Designing an antibody Fv against GrpB

The starting design is an antibody Fv modelled against the GrpB protein from Bacillota. All structures and changes in binding here come from computation, not measurement.

Target sequence: MPGLCAKPIIDILLVVKDSADESAYVPDLEEDGYTLRIREPDWFQHRLFKGPDTDINLHVFSKGSSEIDRMLRFRNWLRINHSDRDKYANVKRNLAHRKWKHVQDYADAKGSIVQEIMGRANVVNEKKG

Starting design: VH: EVQLQQSGPGLVKPSQTLSLTCAISGDSIFSLLARWNWIRQSPSRGLEWLGRTSRSSSWSNDYAVSVKSRITINPDTSKNQFSLQLNSVTPEDTAVYYCARFVFVFPLNGELDDFHVWGQGTMVTVSS VL: QAVVTQPASVSGSPGQSITISCTGTSSDDGEFNFFSWYQQHPGKAPKLIIYEDSQRPSGISYRFSGSKSGNTASLTISGLQAEDEANYYCSSYDFKVSFGGGTKVTVL

Co-folded model of the target and the binder:
Amino acid sequence: MPGLCAKPIIDILLVVKDSADESAYVPDLEEDGYTLRIREPDWFQHRLFKGPDTDINLHVFSKGSSEIDRMLRFRNWLRINHSDRDKYANVKRNLAHRKWKHVQDYADAKGSIVQEIMGRANVVNEKKG
Amino acid sequence: EVQLQQSGPGLVKPSQTLSLTCAISGDSIFSLLARWNWIRQSPSRGLEWLGRTSRSSSWSNDYAVSVKSRITINPDTSKNQFSLQLNSVTPEDTAVYYCARFVFVFPLNGELDDFHVWGQGTMVTVSS
Amino acid sequence: QAVVTQPASVSGSPGQSITISCTGTSSDDGEFNFFSWYQQHPGKAPKLIIYEDSQRPSGISYRFSGSKSGNTASLTISGLQAEDEANYYCSSYDFKVSFGGGTKVTVL
């Protein structure tokens, strides 16, 4: 991703056939030194692993999840739109400097900029077909 | 930097077994981010995926239907290598054989280096 | 096993744009398909030029662009140059790998 440097942490999406079927993939990830940190069954059966010796967040979703398409559309937009990439990076830095009372308040503030950027991405894609 | 180095004979007689080895450097054969593949290419058929070995809960293989009855792909974890064996070869198996590291993950920020890496290729001729 | 279909040849004049289409079906259950494109000059290993339908690896010219609609992927080469004359292969990544038959690009 050119120009996106808000964090040293690398976020990676892993798509599996069924993320709720943890026995199919979690033991292998753990043997490779990944640690399951977040389980969100109510949100697309999302799982988050931390990598062993690098700052990697490994996000696991099931094939066919609509959140995969949304995340990739957002990433692809930031790869080609320098203005929104810089805006997003600045918002993330400002949020990281603030003292947050609740994790949800941080997530809500970040979600606002994501929704704004996705609004622009969707309009451009509709015009270009 | 991930690199794949191939080795094996370039001439195999009909009805014998074609055997090639691919050595991995810069990555581990145990990587869940990667799949370890063999592909071949002939002038008449173009690129043809033969199969792969990958780690899930254990080592598993997935083979192309066209060669499924004759192919074996094995990891050699002690040497960080994987191999191709194709039994009962005929002149139709004459091709350039490639090993390849394919990745089925999606970076959401930044880029991963050495995403899809191919070996240098090995010309294998099946001839009496 | 998935079938991936692409035209046998495409030609264009220097400076023009050409598009190669690639239509495939997954051998896996569902609609999740990601396409890649490889460029191959004679005597050389295939070179990845597009992955994840539209993403360029580092070092690949912006003249190469990819897109997908449904199960049809497209590779567009803009500003066609003599060195673009090569074979181009699409492949699908849906837990298995399938290659198209290749498209020979001729620069007139």

Numbering is sequential along each chain rather than following an antibody scheme. Binder residues are marked heavy or light, and unmarked residues are the target's.

CDR-H3 lies along a target strand, where heavy F106 and L108 form backbone hydrogen bonds with L13 and D11. Nearby, heavy R55 forms salt bridges with E31 and D32. Light F34, E52 and Q55 meet the helix bearing L72, R75 and R79, while light F32, D94 and F95 gather around K63. Each trial is compared with the parent, the best design so far.

1. How does light F95H compare with the parent? It probably underperforms by a wide margin. In CDR-L3, the phenylalanine rests against V15, V16, K17 and K63. Histidine is smaller and more polar, and may suit these valines and lysine stems poorly, but the variant has no reliable pose in which to check.

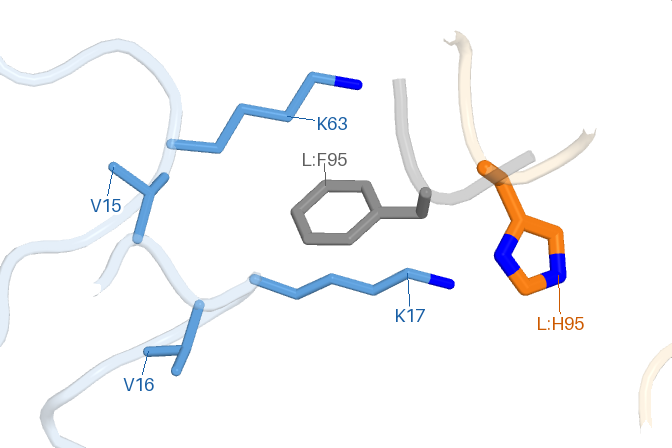
Light F95H laid onto the parent's pose near V15, V16, K17 and K63, with the old side chain gray, the new one orange and target residues blue. The close-ups each come from a single predicted structure, whose polar contacts are dashed; the description keeps to bonds found in a majority of the models.

2. Does the Fv bind better with light F95N? No, it is predicted to bind far worse. Asparagine replaces the ring over V15 and its neighbours with a short, neutral amide. No dependable pose emerges, so lost packing is only a possible cause.

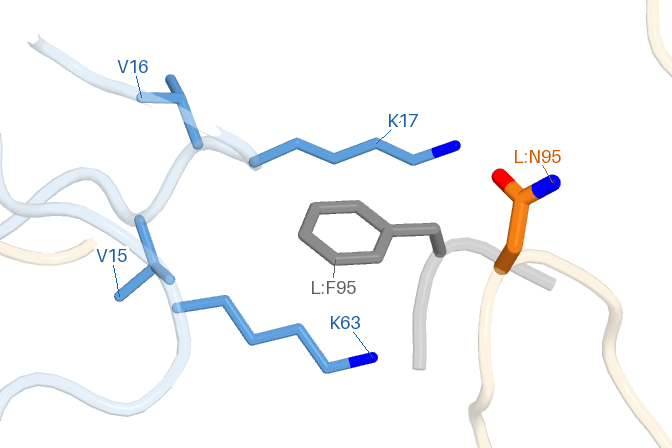
Light F95N laid onto the parent's pose beside V15, V16, K17 and K63.

3. Might light F95W change the strength of binding? Yes, the prediction is a much weaker binder. Tryptophan is aromatic but bulkier, and the complex cannot be placed with confidence. An aromatic ring alone does not appear to be enough here.

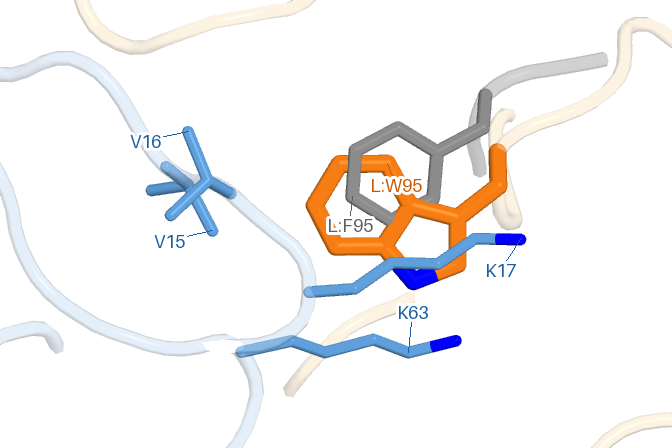
Light F95W laid onto the parent's pose beside V15, V16, K17 and K63.

4. What is the verdict on heavy F106T? Unfavourable; predicted binding falls sharply. This CDR-H3 phenylalanine pairs its backbone with L13 and lays its ring against L13 and V15. Threonine, short and polar, probably cannot cover that greasy surface, though its pose is too uncertain to tell.

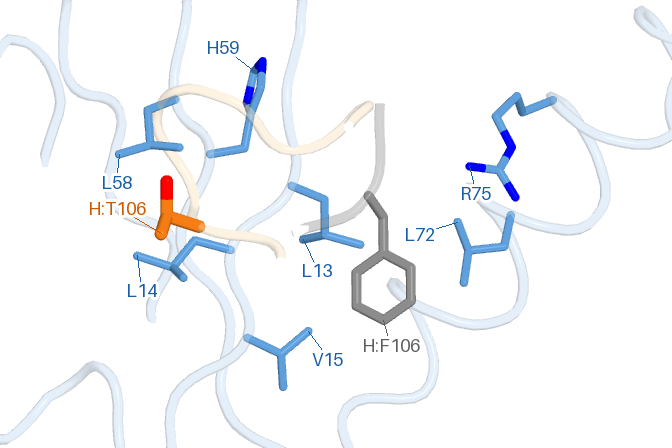
Heavy F106T laid onto the parent's pose among target residues including L13, V15 and L72.

5. How is binding affected by heavy W59R? Very positively, by prediction. The CDR-H2 tryptophan has no consistent contact with the target, whereas arginine forms a salt bridge with D28. A long, positive side chain plausibly suits this acidic helix. Heavy L33 also gains packing against I12. This variant becomes the parent.

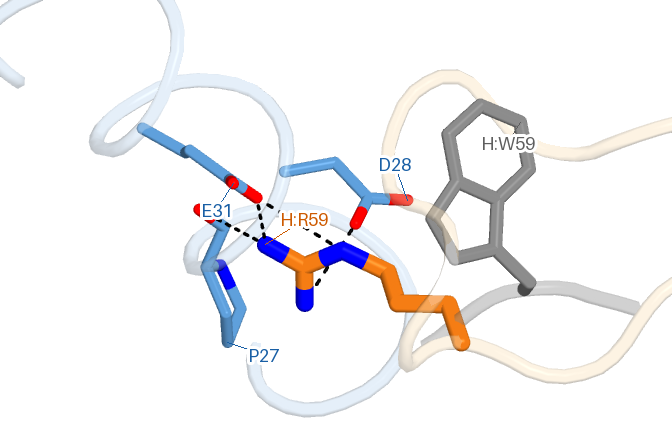
Heavy W59R beside P27, D28 and E31.

6. How does heavy L108A measure up to the new parent? It probably falls far short. This CDR-H3 leucine bonds to D11 through its backbone and nestles against D11, L13 and M71. Alanine could offer the same backbone but little of the packing, which may be why no trustworthy pose is found.

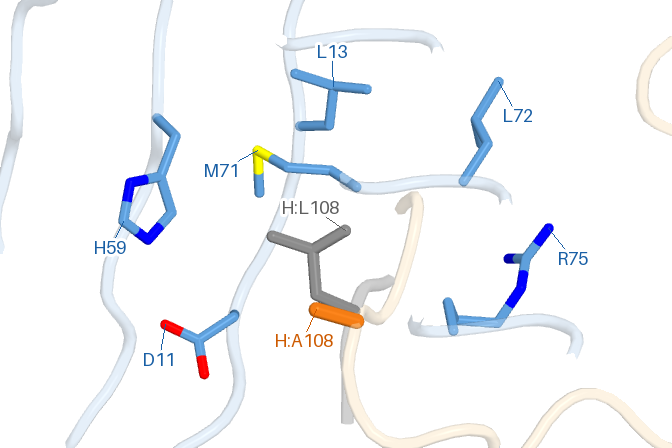
Heavy L108A among target residues including D11, L13 and M71.

7. Does light E52D give better binding? No, the expected binding is far worse. The CDR-L2 glutamate forms a salt bridge with R75, while aspartate only grazes L72. The pose shifts, light D94 loses its salt bridge with K63, and light F95 leaves V15. With the charge unchanged, the shorter reach is the likely problem.

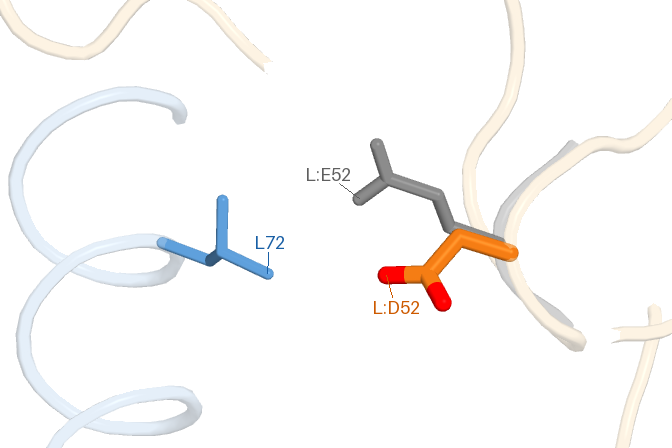
Light E52D near L72, with the parent laid onto the new pose.

8. Would heavy F106L make a weaker or a stronger binder? Neither; it is predicted to be about equivalent. Leucine keeps the backbone bond to L13 and the packing this parent has against L13 and L72, but misses V15. Light F95 loses V15 and K17, while new contacts, including a salt bridge from heavy R35 to D32, may compensate. The parent stays.

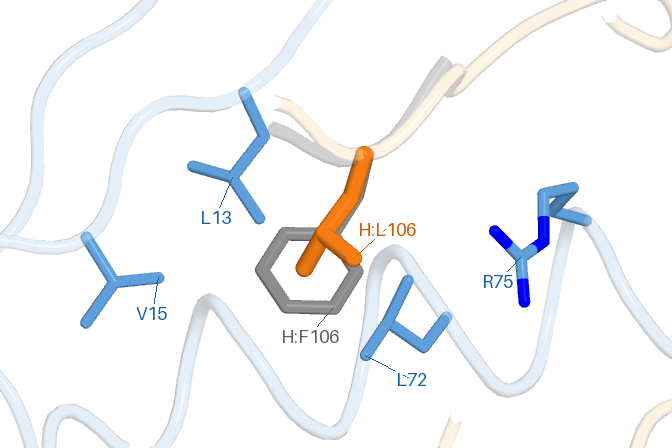
Heavy F106L beside L13, V15, L72 and R75.

9. What verdict does heavy G110W earn? Neutral; computed binding is essentially flat. The CDR-H3 glycine only brushes R79. Tryptophan lies against L78 and R85, and both its backbone and that of heavy L112 hydrogen-bond to R79. However, heavy N109 loses a hydrogen bond to D11 and light F95 leaves V15. Gains and losses seem to cancel, and the glycine is kept.

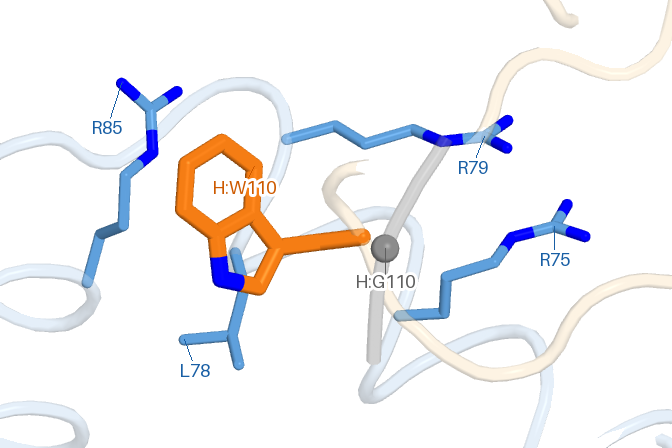
Heavy G110W near R75, L78, R79 and R85, with the parent laid onto the new pose.

10. How does binding respond to light F95D? Hardly at all, in the prediction. The ring's packing from V15 to K17 and on K63 gives way to a faint contact with K17. Heavy R35 gains a salt bridge with D32, heavy L33 replaces heavy L32 against Y34, and heavy F106 leaves L72. A negative charge near the lysines might offset the lost ring, although it forms no salt bridge. The earlier substitutions here were made on a different parent, which limits comparison. This one is not carried forward.

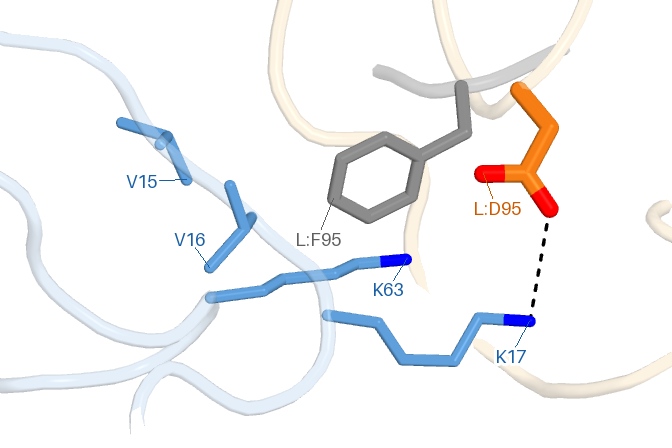
Light F95D beside V15, V16, K17 and K63.

11. How does heavy F104M fare against the parent? It probably underperforms. Neither side chain makes lasting contact with the target, yet hydrogen bonds from heavy N109 to D11 and light Q55 to R79 disappear, as does light F95's packing on V15. The ring may support the shape of CDR-H3 better than flexible methionine does.

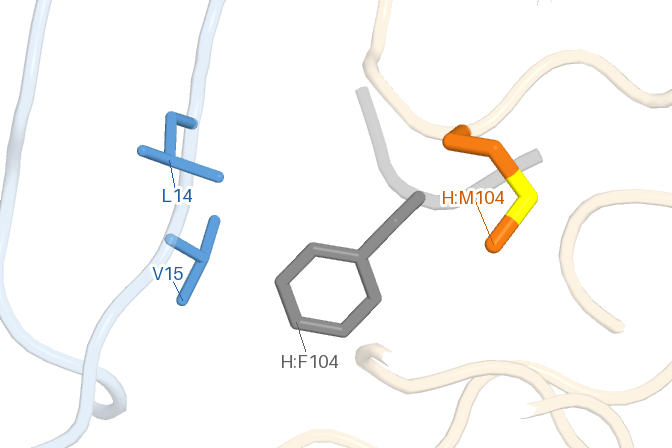
Heavy F104M near L14 and V15.

12. Is binding better with heavy L32Y? No, it is modelled as about the same. The CDR-H1 leucine sits against L29 and Y34. In a shifted pose, tyrosine instead meets P52 and I56 and hydrogen-bonds to D53. Heavy R35 and R55 gain polar contacts with D32, and heavy L112 with R79, but the contacts lost in trial 11 go here too. The exchange looks even, and the parent stays.

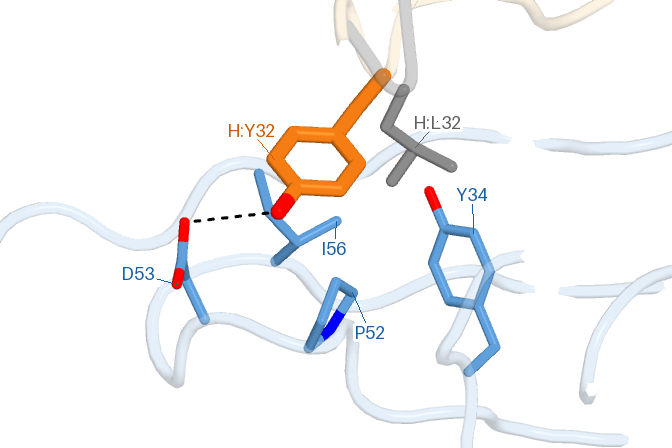
Heavy L32Y near Y34, P52, D53 and I56, with the parent laid onto the new pose.

13. Might light F95M alter how well the Fv binds? Yes, it is expected to bind much more weakly. Methionine holds none of the ring's contacts with V15, V16, K17 or K63, although heavy R35 gains its salt bridge with D32. That bridge also appears with aspartate here, so it hardly explains their different outcomes. Methionine may suffer from offering neither the ring's fit nor a helpful charge.

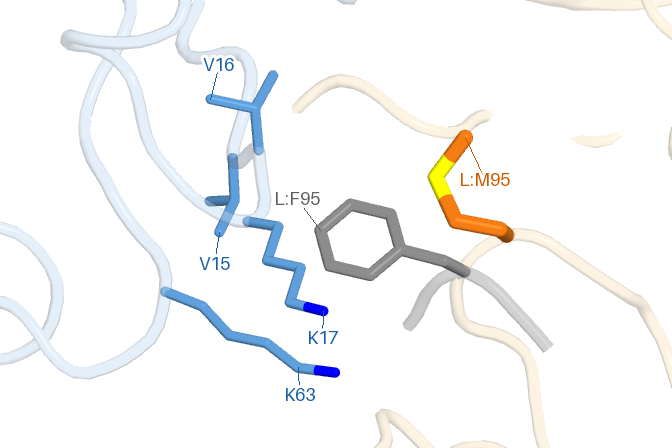
Light F95M beside V15, V16, K17 and K63.

14. What is the verdict on light N33D? Favourable; predicted binding goes up. Neither asparagine nor aspartate at this CDR-L1 position touches the target consistently. The new contacts are elsewhere, with heavy L33 settling against Y34 and L58. Longer-range attraction to K63 is conceivable, but the local contacts do not explain the gain. This variant becomes the parent.

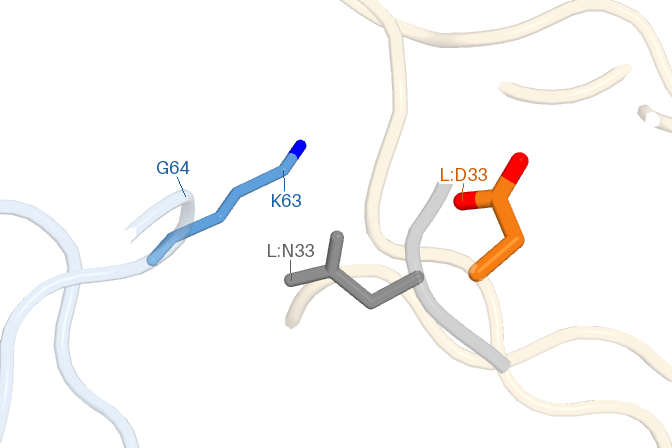
Light N33D near K63 and G64.

15. How is binding affected by heavy F106I? Negatively, according to the prediction. Isoleucine keeps the backbone bond and packing with L13 but loses V15 and L72. Heavy L33 leaves Y34 and L58, and light F95 leaves K17. Heavy L108 gains I12, and heavy R59 recovers the D28 salt bridge, absent in this parent. Like threonine, isoleucine branches close to the backbone, which may keep it from spanning L13 and L72 as phenylalanine and leucine can.

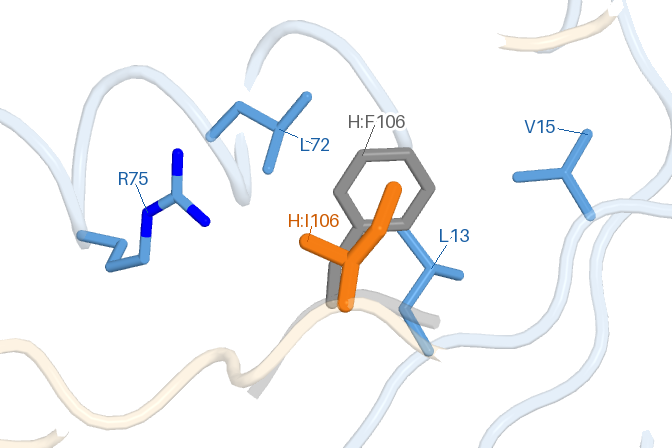
Heavy F106I beside L13, V15, L72 and R75.

16. How does light F32E compare with the parent? It probably does far worse. The CDR-L1 ring now only skims K63 and I68, and glutamate grazes K63 without forming a salt bridge. Heavy V105 gains L14, but heavy L33 loses Y34 and L58, and light Y51 loses a hydrogen bond to R79. The ring may help organise the light-chain loops, as its slight contacts hardly account for the drop.

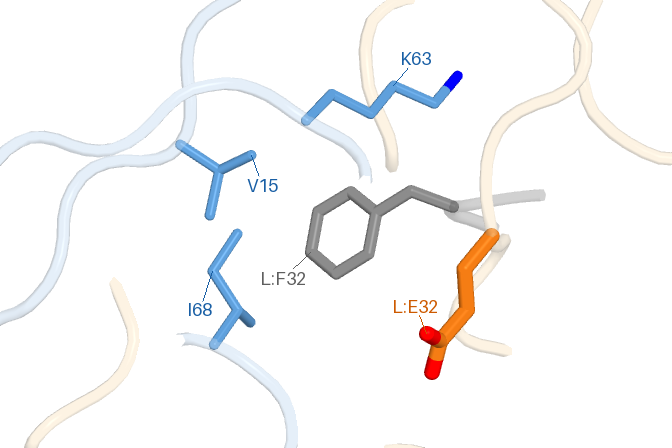
Light F32E near V15, K63 and I68.

17. Does heavy H116Y improve binding? No, predicted binding is far worse. Neither residue at this CDR-H3 position has a stable target contact, yet the pose moves and heavy L33 comes away from I12, Y34 and L58. The larger ring may disturb the base of the loop, an indirect effect the contacts cannot confirm.

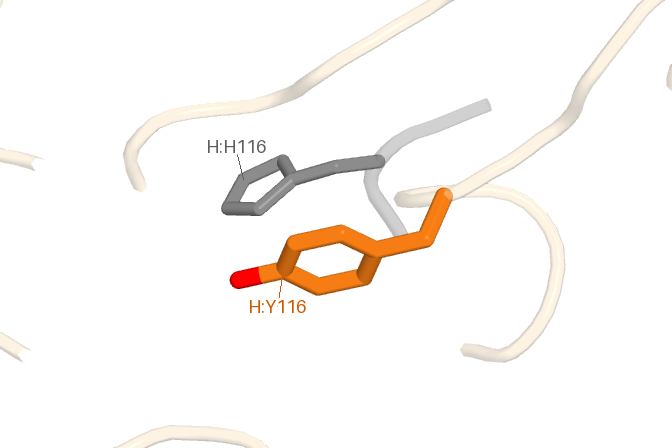
Heavy H116Y, with no target residue close enough to be drawn.

The best design overall carries heavy W59R + light N33D. It is predicted to bind far better than the start, with a confidently modelled interface.

Final design: VH: EVQLQQSGPGLVKPSQTLSLTCAISGDSIFSLLARWNWIRQSPSRGLEWLGRTSRSSSRSNDYAVSVKSRITINPDTSKNQFSLQLNSVTPEDTAVYYCARFVFVFPLNGELDDFHVWGQGTMVTVSS VL: QAVVTQPASVSGSPGQSITISCTGTSSDDGEFDFFSWYQQHPGKAPKLIIYEDSQRPSGISYRFSGSKSGNTASLTISGLQAEDEANYYCSSYDFKVSFGGGTKVTVL

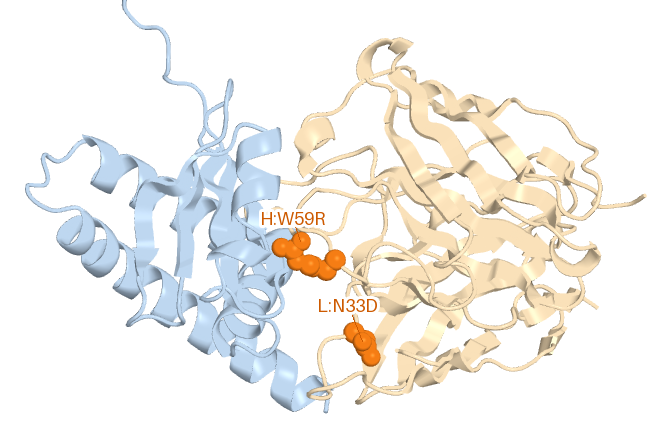
The final complex, with the target pale blue, the binder pale orange and the side chains that differ from the start as orange spheres.

For this target, the predictions favour a CDR-H3 paired with the D11 to L13 strand, with phenylalanine or leucine at heavy 106 and leucine at heavy 108 for the hydrophobic surface around L13, M71 and L72. Heavy N109 adds hydrogen bonds to I9 and D11, and heavy L33 covers I12, Y34 and L58.

Around that core, they favour complementary charge with enough reach. Arginines at heavy 55 and 59 suit the acidic helix, although the heavy R59 salt bridge is not a steady feature of the final model. Glutamate at light 52 meets R75, aspartate at light 94 meets K63, and aspartate is preferred at light 33. Light 95 favours phenylalanine, with aspartate the only tested replacement to match it.

The predictions argue against threonine or isoleucine at heavy 106, trimming heavy L108 and shortening light E52. They also favour keeping heavy F104, heavy H116 and light F32, which appear to matter despite little or no contact with the target.